# Fitting a nanobody to a Sphingomonas monooxygenase

The site on this antibiotic biosynthesis monooxygenase from Sphingomonas poses a problem of mixed chemistry. Its helices and strands present greasy methionines and isoleucines alongside charged side chains, and a binder has to cover the former without stranding the latter away from water.

Target sequence: MTRWLAPLLLALAPAALAAAEPAKGIVMVGEMIAHPGKGDALYARMQREIPPIPQTKGRRAYEVVRDGKNPDRVVIVEIWDSAEDHAASVKQIDPQAIREVKALMASMKGETFKR

Starting nanobody: QVQLQESGGGLVQAGGSLRLSCAASGGTSSIYGMAWFRQAPGKAREFAAGIEVGGGITDYEDSVKGRFTISRDNAKNTMYLQMNSLKPEDTAVYYCAAQPMIPFARLDLPELSDYWGKGTQVTVSS

Modelled complex:
């Protein structure tokens, strides 16, 4: 009574990087100019009170930086899976926090790009 | 710099329909979106409906949902509000507003809109 031991073929799933799917979602770039001398407050607010938490649906990146030559100039770059996910995240921010940040800004402009 | 001109207001019986238009001109390239706000006599101005320019995301106040439809013609820089099943409670001055691009843009907050039309009267009779 002899049973054949078939060799166990461990199929090595390719651990190679799968070809990247085309990037999707949006990139948002914003420039905020604080009222003179309000750059520190604007920067702090955009880093701590306004940003989505890391686990927020569709959040890929959130970066706030300052111009080395103008401390009142703050730039934000956000990457989201969709405009809908971004819009939903903004709806969760306390409207009073938004009003307070808006009051710090002299001007602002921005642009949204498709990935 | 952005100028907004509303039209299409008027008198209508309850259950009727109106279509509001808001034509935008000037420096419109940096606008996140546009919205309709309304103000009844003796009341605060309130959000009714909004539309994002880029992706066309819409938002509605609960009291108008299912009755009002916002749309935009990008080529004409014109926003429309189709108002169906109108009620006397919809009587108000309707204002067009435009909101600049900002990281925390949301159309339902009037303080985020920098540009306003003069308003158009909508009157709904019983």
């Amino acid at each position: 009574m002899t049973r054949w031991l078939a060799p166990l073929l461990l199929a090595l799933a390719p651990a190679a990087l799968a070809a990247a799917e085309p990037a999707k979602g949006i990139v948002m770039v914003g420039e905020m100019i604080a009222h003179p001398g309000k750059g520190d407050a604007l920067y702090a607010r955009m880093q701590r009170e306004i940003p989505p938490i890391p686990q927020t649906k569709g959040r890929r990146a959130y970066e706030v930086v300052r111009d080395g030559k103008n401390p009142d100039r703050v730039v934000i770059v956000e990457i989201w899976d969709s405009a809908e996910d971004h819009a939903a995240s903004v709806k969760q921010i306390d409207p009073q926090a938004i009003r307070e940040v808006k009051a710090l800004m002299a001007s602002m402009k921005g642009e949204t790009f498709k990935r | 710099q952005v100028q907004l001109q509303e039209s299409g207001g008027g008198l209508v019986q309850a259950g009727g329909s109106l279509r509001l238009s808001c034509a935008a001109s000037g420096g419109t390239s940096s606008i996140y979106g546009m919205a309709w706000f309304r103000q009844a006599p003796g009341k605060a101005r309130e959000f009714a409906a909004g539309i994002e320019v880029g992706g066309g995301i819409t938002d509605y106040e609960d009291s108008v949902k299912g009755r009002f439809t916002i749309s935009r013609d990008n080529a004409k820089n014109t926003m429309y509000l189709q108002m169906n099943s109108l009620k006397p409670e919809d009587t108000a001055v309707y204002y067009c507003a435009a909101q600049p691009m900002i990281p925390f843009a949301r159309l339902d907050l009037p303080e985020l809109s920098d540009y306003w039309g003069k308003g158009t009267q909508v009157t709904v009779s019983s």

All structures here are predicted, and every binding outcome is computed from them rather than measured. Numbering runs sequentially along each chain, without an antibody scheme. Target residues are labelled as such; all others belong to the nanobody, which engages mostly through its third binding loop, CDR3. Each candidate is built on and compared with the baseline, the best design so far.

## CDR3 and the target's helices

The first candidate swaps Phe104 to Tyr, Asp108 to Asn and Glu111 to Pro. Predicted affinity decreases sharply. In the baseline, Phe104 lies against target Met46, Ile98, Val101 and Met105, while the acids form salt bridges with target Lys91 and Arg99. The variant has no reliable placement, but neutralizing both acids and bringing a hydroxyl into a greasy patch could each be costly.

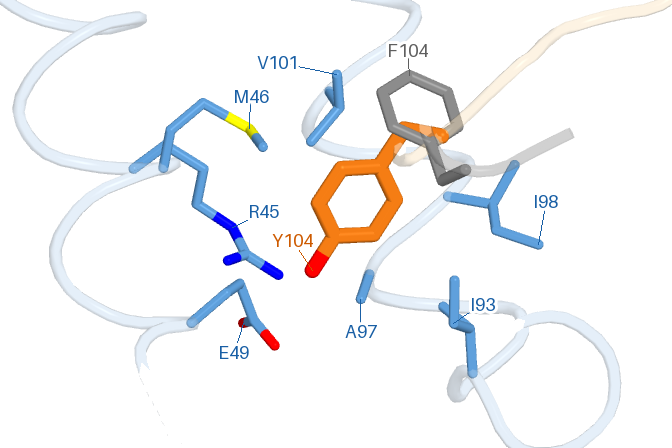
Phe104 to Tyr near target Met46, Ile98 and Val101, with the old side chain gray, the new one orange and target residues blue. The close-ups each come from a single predicted structure, whose polar contacts are dashed; the description keeps to bonds found in a majority of the models.

Swapping Ile57 to Trp in CDR2, with Ile102 to Ser and Phe104 to Lys, gives a candidate predicted to bind worse. Position 57 trades target Ala83 and Glu84 for target Ala87, and serine only grazes target Met108, where isoleucine packs. Lys104 finds polar partners in target Glu78 and His86, but Asp108 loses its salt bridge. The losses seem to outweigh the gains, with no single swap clearly responsible.

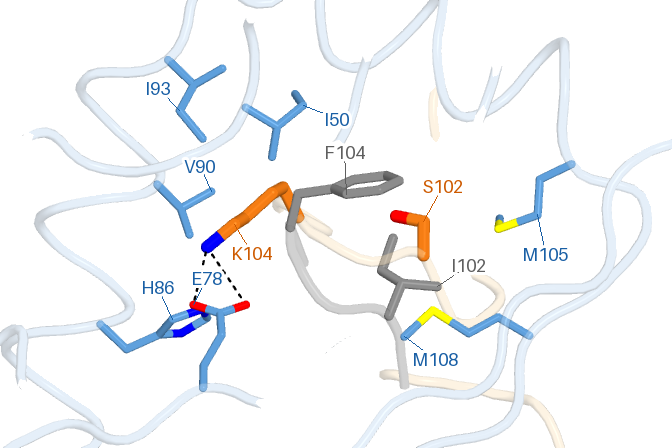
Phe104 to Lys and Ile102 to Ser, with target Glu78, His86 and Met108.

With Ile57 to Val, Ala105 to Pro and Arg106 to Leu, the nanobody is much less likely to bind, by the model. Ala105 has little contact to lose, whereas Arg106 hydrogen-bonds to the backbone of target Lys91 and Ile93. No dependable pose emerges; leucine's nonpolar side chain and proline's constraint on the loop are both possible causes.

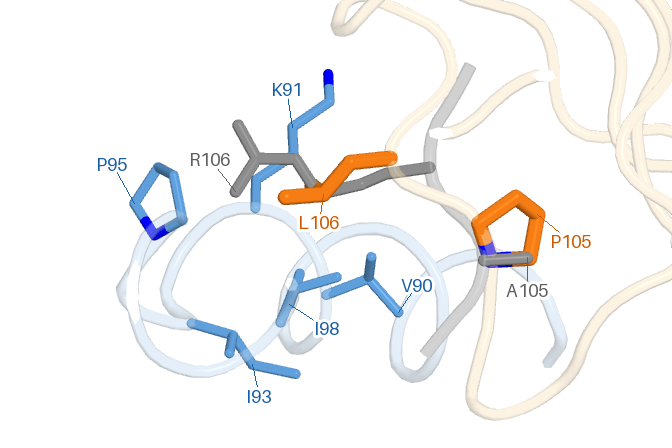
Arg106 to Leu and Ala105 to Pro beside target Val90, Lys91 and Ile93.

## Between the strands and the helices

The next candidate combines Ile57 to Val, Pro103 to Phe and Asp108 to Glu, and predicted affinity increases. Phe103 keeps proline's contacts with target Met32 and Ile76 and its backbone hydrogen bond to target His86. It leaves target Met46 and reaches Met28, Gly30, Glu78 and Met108 on the target's strands. Val57 adds target Ala87, Glu108 preserves the bridge to target Lys91, and Tyr32 in CDR1 now engages target Lys109 and Gly110. Broader coverage may explain the gain, though no swap is isolated. All three enter the baseline.

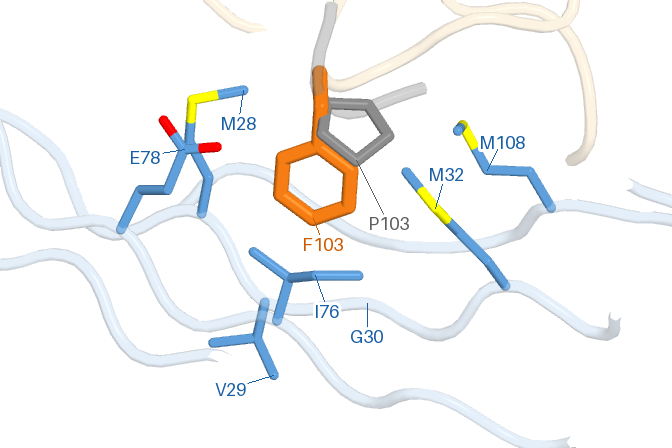
Pro103 to Phe among target Met28, Met32, Ile76 and Met108.

Changing Tyr32 to Arg, Gly54 to Ser and Phe103 to Met is expected to reduce affinity greatly. Arg32 retains the hydrogen bond to the backbone of target Gly110 but loses tyrosine's packing there and on target Lys109. Met103 gives up target Gly30, Met32 and Met108, and Ser54's closer contact with target Thr112 apparently cannot compensate. The missing tyrosine ring is one plausible cause.

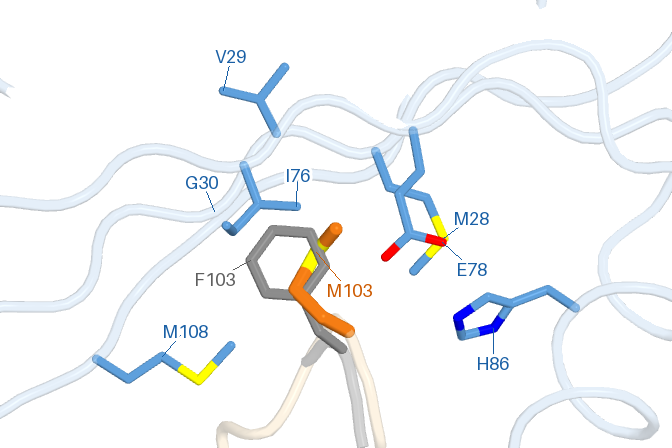
Phe103 to Met with target Met28, Ile76, Glu78 and His86.

Arg106 to Ala is tried alone, and predicted affinity decreases steeply. In this baseline, arginine lies along target Val90, Lys91 and Ile98 and hydrogen-bonds to the backbone of target Val90 and Ile93. With alanine, the model cannot place the nanobody convincingly. Arginine probably acts as an anchor, its long stem packing while its tip donates hydrogen bonds to backbone carbonyls.

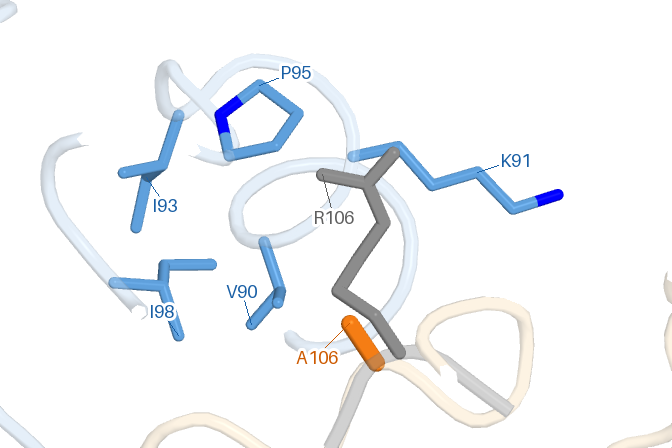
Arg106 to Ala near target Val90, Lys91, Ile93 and Ile98.

Another single swap, Ile102 to Phe, is expected to enhance affinity. The ring keeps isoleucine's contacts with target Met108, Gly110 and Glu111 and adds target Met28 and Lys109, although neighboring Phe103 lets go of target Met28 and Glu78. A flat aromatic face likely suits this strand surface, where glycine leaves the backbone accessible. Phe102 is carried forward.

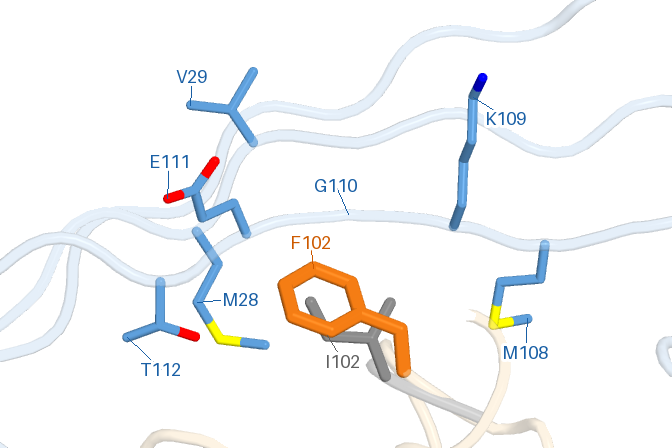
Ile102 to Phe against target Met28, Met108, Lys109 and Gly110.

## The rim of the interface

Swapping Leu107 to Val leaves predicted affinity essentially unchanged. Neither side chain makes lasting contact with the target, so shortening it plausibly matters little. The baseline keeps leucine.

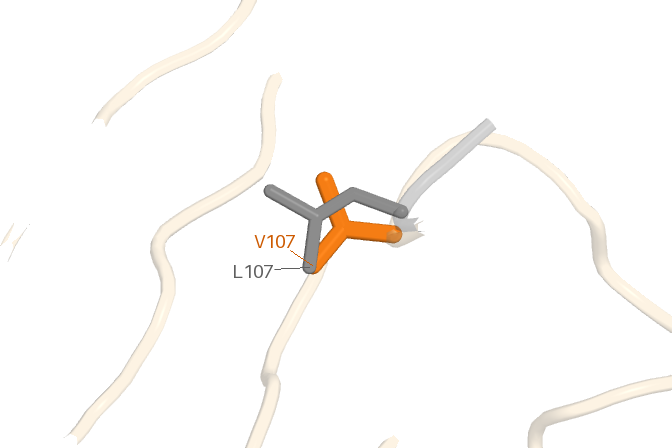
Leu107 to Val, with no target residue near enough to draw.

A candidate carrying Glu108 to Gln and Asp114 to Tyr is predicted to bind far worse. The original acids pair with target Lys91 and Lys102, respectively, and both replacements are neutral. Lost charge pairing is a reasonable inference, though the pose is too uncertain to describe new contacts.

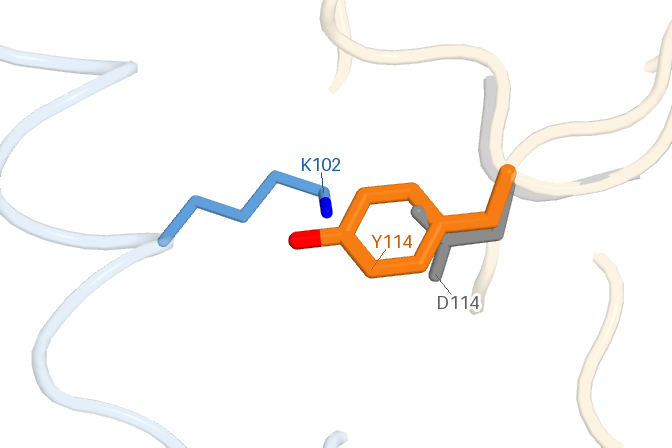
Asp114 to Tyr near target Lys102, with the variant laid onto the baseline's pose.

## The CDR3 tip and its neighbors

When Gly55 to Thr is paired with Phe104 to Lys, the design is more likely to bind, by the model. In CDR2, threonine rests on target Ala83 and Thr112, where glycine only brushes the alanine. Lys104 keeps target Met46 but exchanges the ring's other hydrophobic partners for target Ile50 and Ile93, hydrogen-bonding to the backbone of that Ile50. Lysine may fit because it offers a greasy stem with a polar end. It also appears in an earlier, poorer candidate, so context seems to matter and the credit cannot be divided. Both swaps join the baseline.

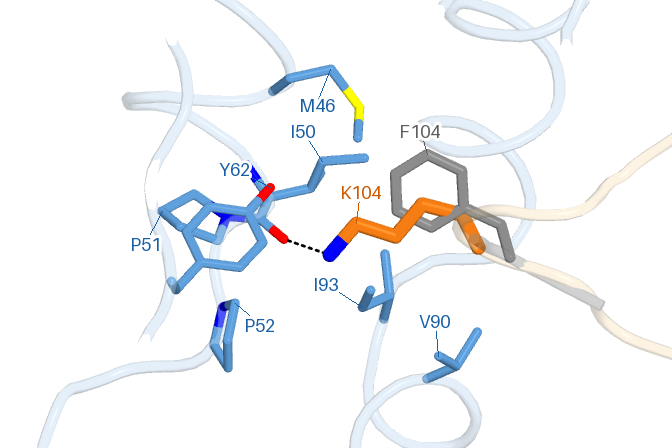
Phe104 to Lys among target Met46, Ile50 and Ile93.

Pro100 to Gly, Arg106 to Val and Glu111 to Leu together bring a large decrease in predicted affinity. Pro100 only skims the target, but the other swaps remove arginine's hydrogen bonds and the salt bridge to target Arg99. Glycine may also loosen the loop, and no trustworthy pose remains.

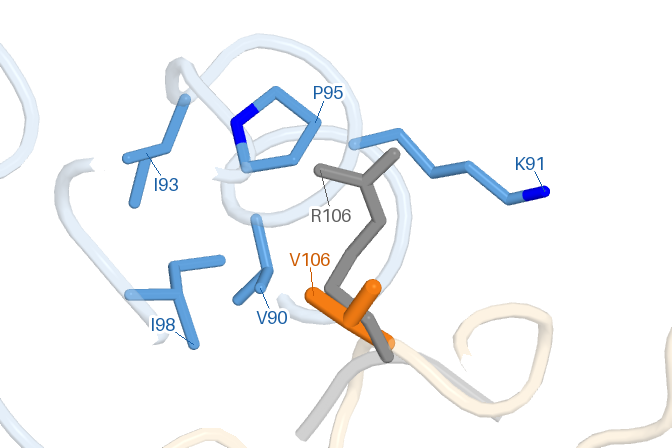
Arg106 to Val, laid onto the baseline's pose, near target Val90, Ile93 and Ile98.

The candidate with Tyr32 to Thr and Arg106 to Phe is predicted to bind much worse. Its placement is unresolved, but the baseline uses both original residues to hydrogen-bond to the target's backbone. Bulk alone seems a poor substitute for arginine, although losing tyrosine may contribute too.

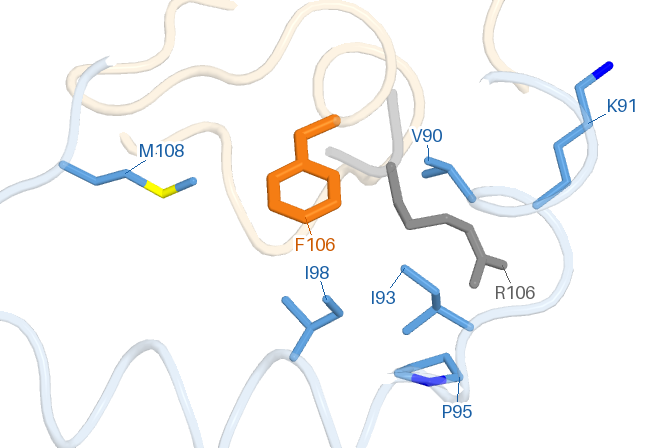
Arg106 to Phe beside target Val90, Lys91, Ile93 and Ile98.

## The strand surface and its flanks

Phe103 to Gly, on its own, leaves predicted affinity about level. The ring's packing on the strands disappears, as does Glu108's salt bridge. In exchange, Gly103 makes a backbone hydrogen bond to target His86, which the baseline has lost, Phe102 spreads onto target Val29 and Gly30, and Lys104 pairs with target Glu78. These adjustments apparently compensate, so even a well-packed side chain can be dispensable. The baseline retains Phe103.

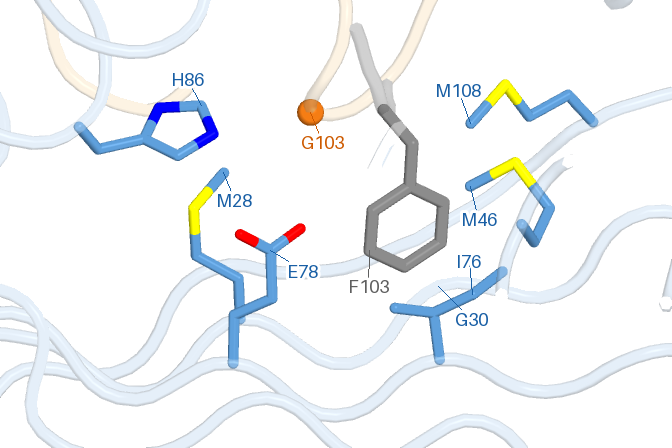
Phe103 to Gly with target Met28, Ile76, Glu78 and His86.

Combining Met101 to Phe with Phe103 to Pro is expected to reduce affinity substantially. Met101 normally lies on target Lys102, Met105 and Met108. In the variant the pose shifts, and Phe101 takes over much of Phe102's strand patch. Phe102 moves toward target Val101 and Met105, and Tyr32 loses its hold. Pro103 packs less widely than phenylalanine, but since glycine is tolerated there, competition between adjacent rings may be the better explanation.

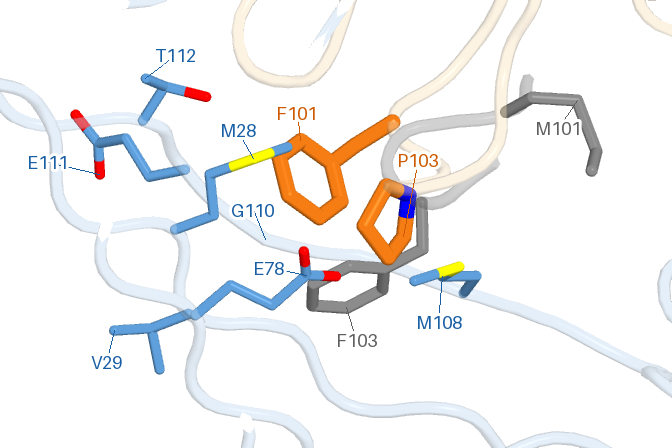
Phe103 to Pro and Met101 to Phe near target Met28, Glu78 and Gly110.

With Tyr32 to Phe, Met101 to Tyr and Asp114 to Gln, the model makes binding far less likely. Again the pose shifts, with the ring at 101 settling around target Gly110 and Phe102 moving toward target Ile98, Val101 and Lys102. Phe32 lacks tyrosine's hydrogen bond, Gln114 lacks aspartate's salt bridge, and neither stays in contact. The recurring shift suggests that an aromatic residue at 101 disturbs the loop's seating, though it is never tested alone.

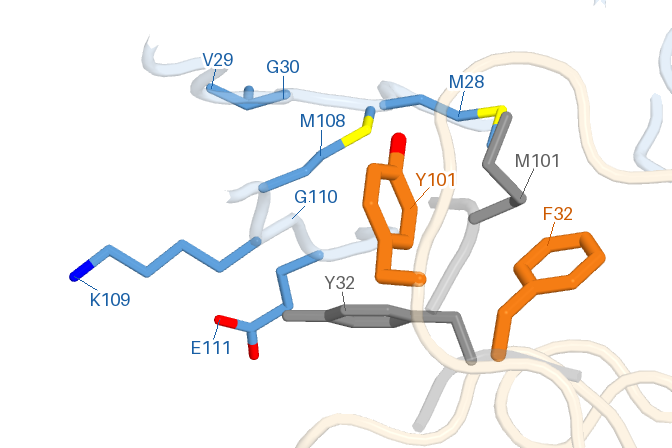
Met101 to Tyr and Tyr32 to Phe by target Met108, Lys109 and Gly110.

Swapping Glu108 to Gln and Asp114 to Glu decreases predicted affinity markedly. The bridges to target Lys91 and Lys102 both vanish, Arg106 loses its hydrogen bond to target Val90, and the nanobody's Glu111 no longer packs against target Arg99. Glu114 keeps the charge yet finds no steady partner, hinting that length matters, although the swap at 108 could be responsible.

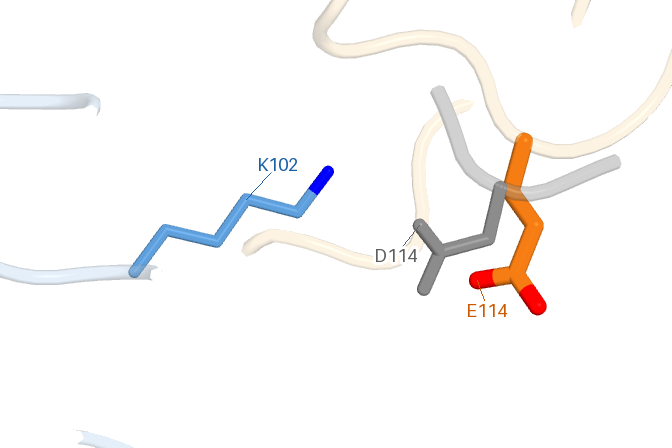
Asp114 to Glu beside target Lys102.

## The whole interface

The best design carries Gly55 to Thr, Ile57 to Val, Ile102 to Phe, Pro103 to Phe, Phe104 to Lys and Asp108 to Glu. It is predicted to bind far better than the starting nanobody, with a confidently modelled interface.

Final sequence: QVQLQESGGGLVQAGGSLRLSCAASGGTSSIYGMAWFRQAPGKAREFAAGIEVGTGVTDYEDSVKGRFTISRDNAKNTMYLQMNSLKPEDTAVYYCAAQPMFFKARLELPELSDYWGKGTQVTVSS

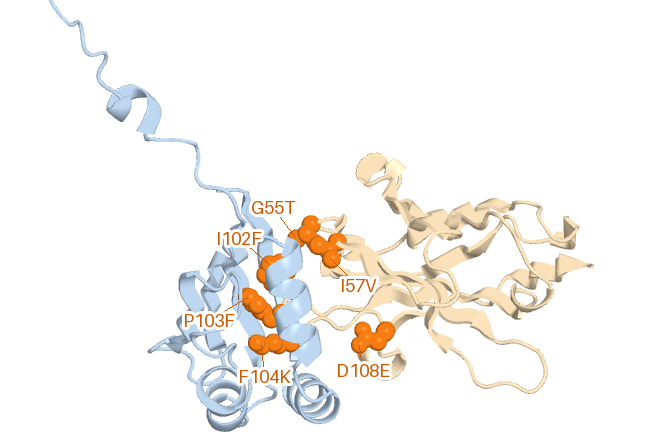
The final complex, with the target pale blue, the nanobody pale orange and side chains that differ from the start as orange spheres.

The predictions favor a binder that spans the target's helices and strands. The clearest evidence supports arginine at 106, hydrogen-bonding to the backbone near target Ile93, and phenylalanine at 102, lying over target Gly110. Combined swaps suggest keeping Tyr32 against the strand and the acids Glu108, Glu111 and Asp114 opposite target Lys91, Arg99 and Lys102. Thr55 and Lys104 are favored as a pair, while position 103 accepts phenylalanine or glycine and position 107 leucine or valine. The changes to avoid, by these predictions, are replacing Arg106 with a nonpolar residue and, less certainly, neutralizing the rim's acids or putting an aromatic ring in place of flexible Met101.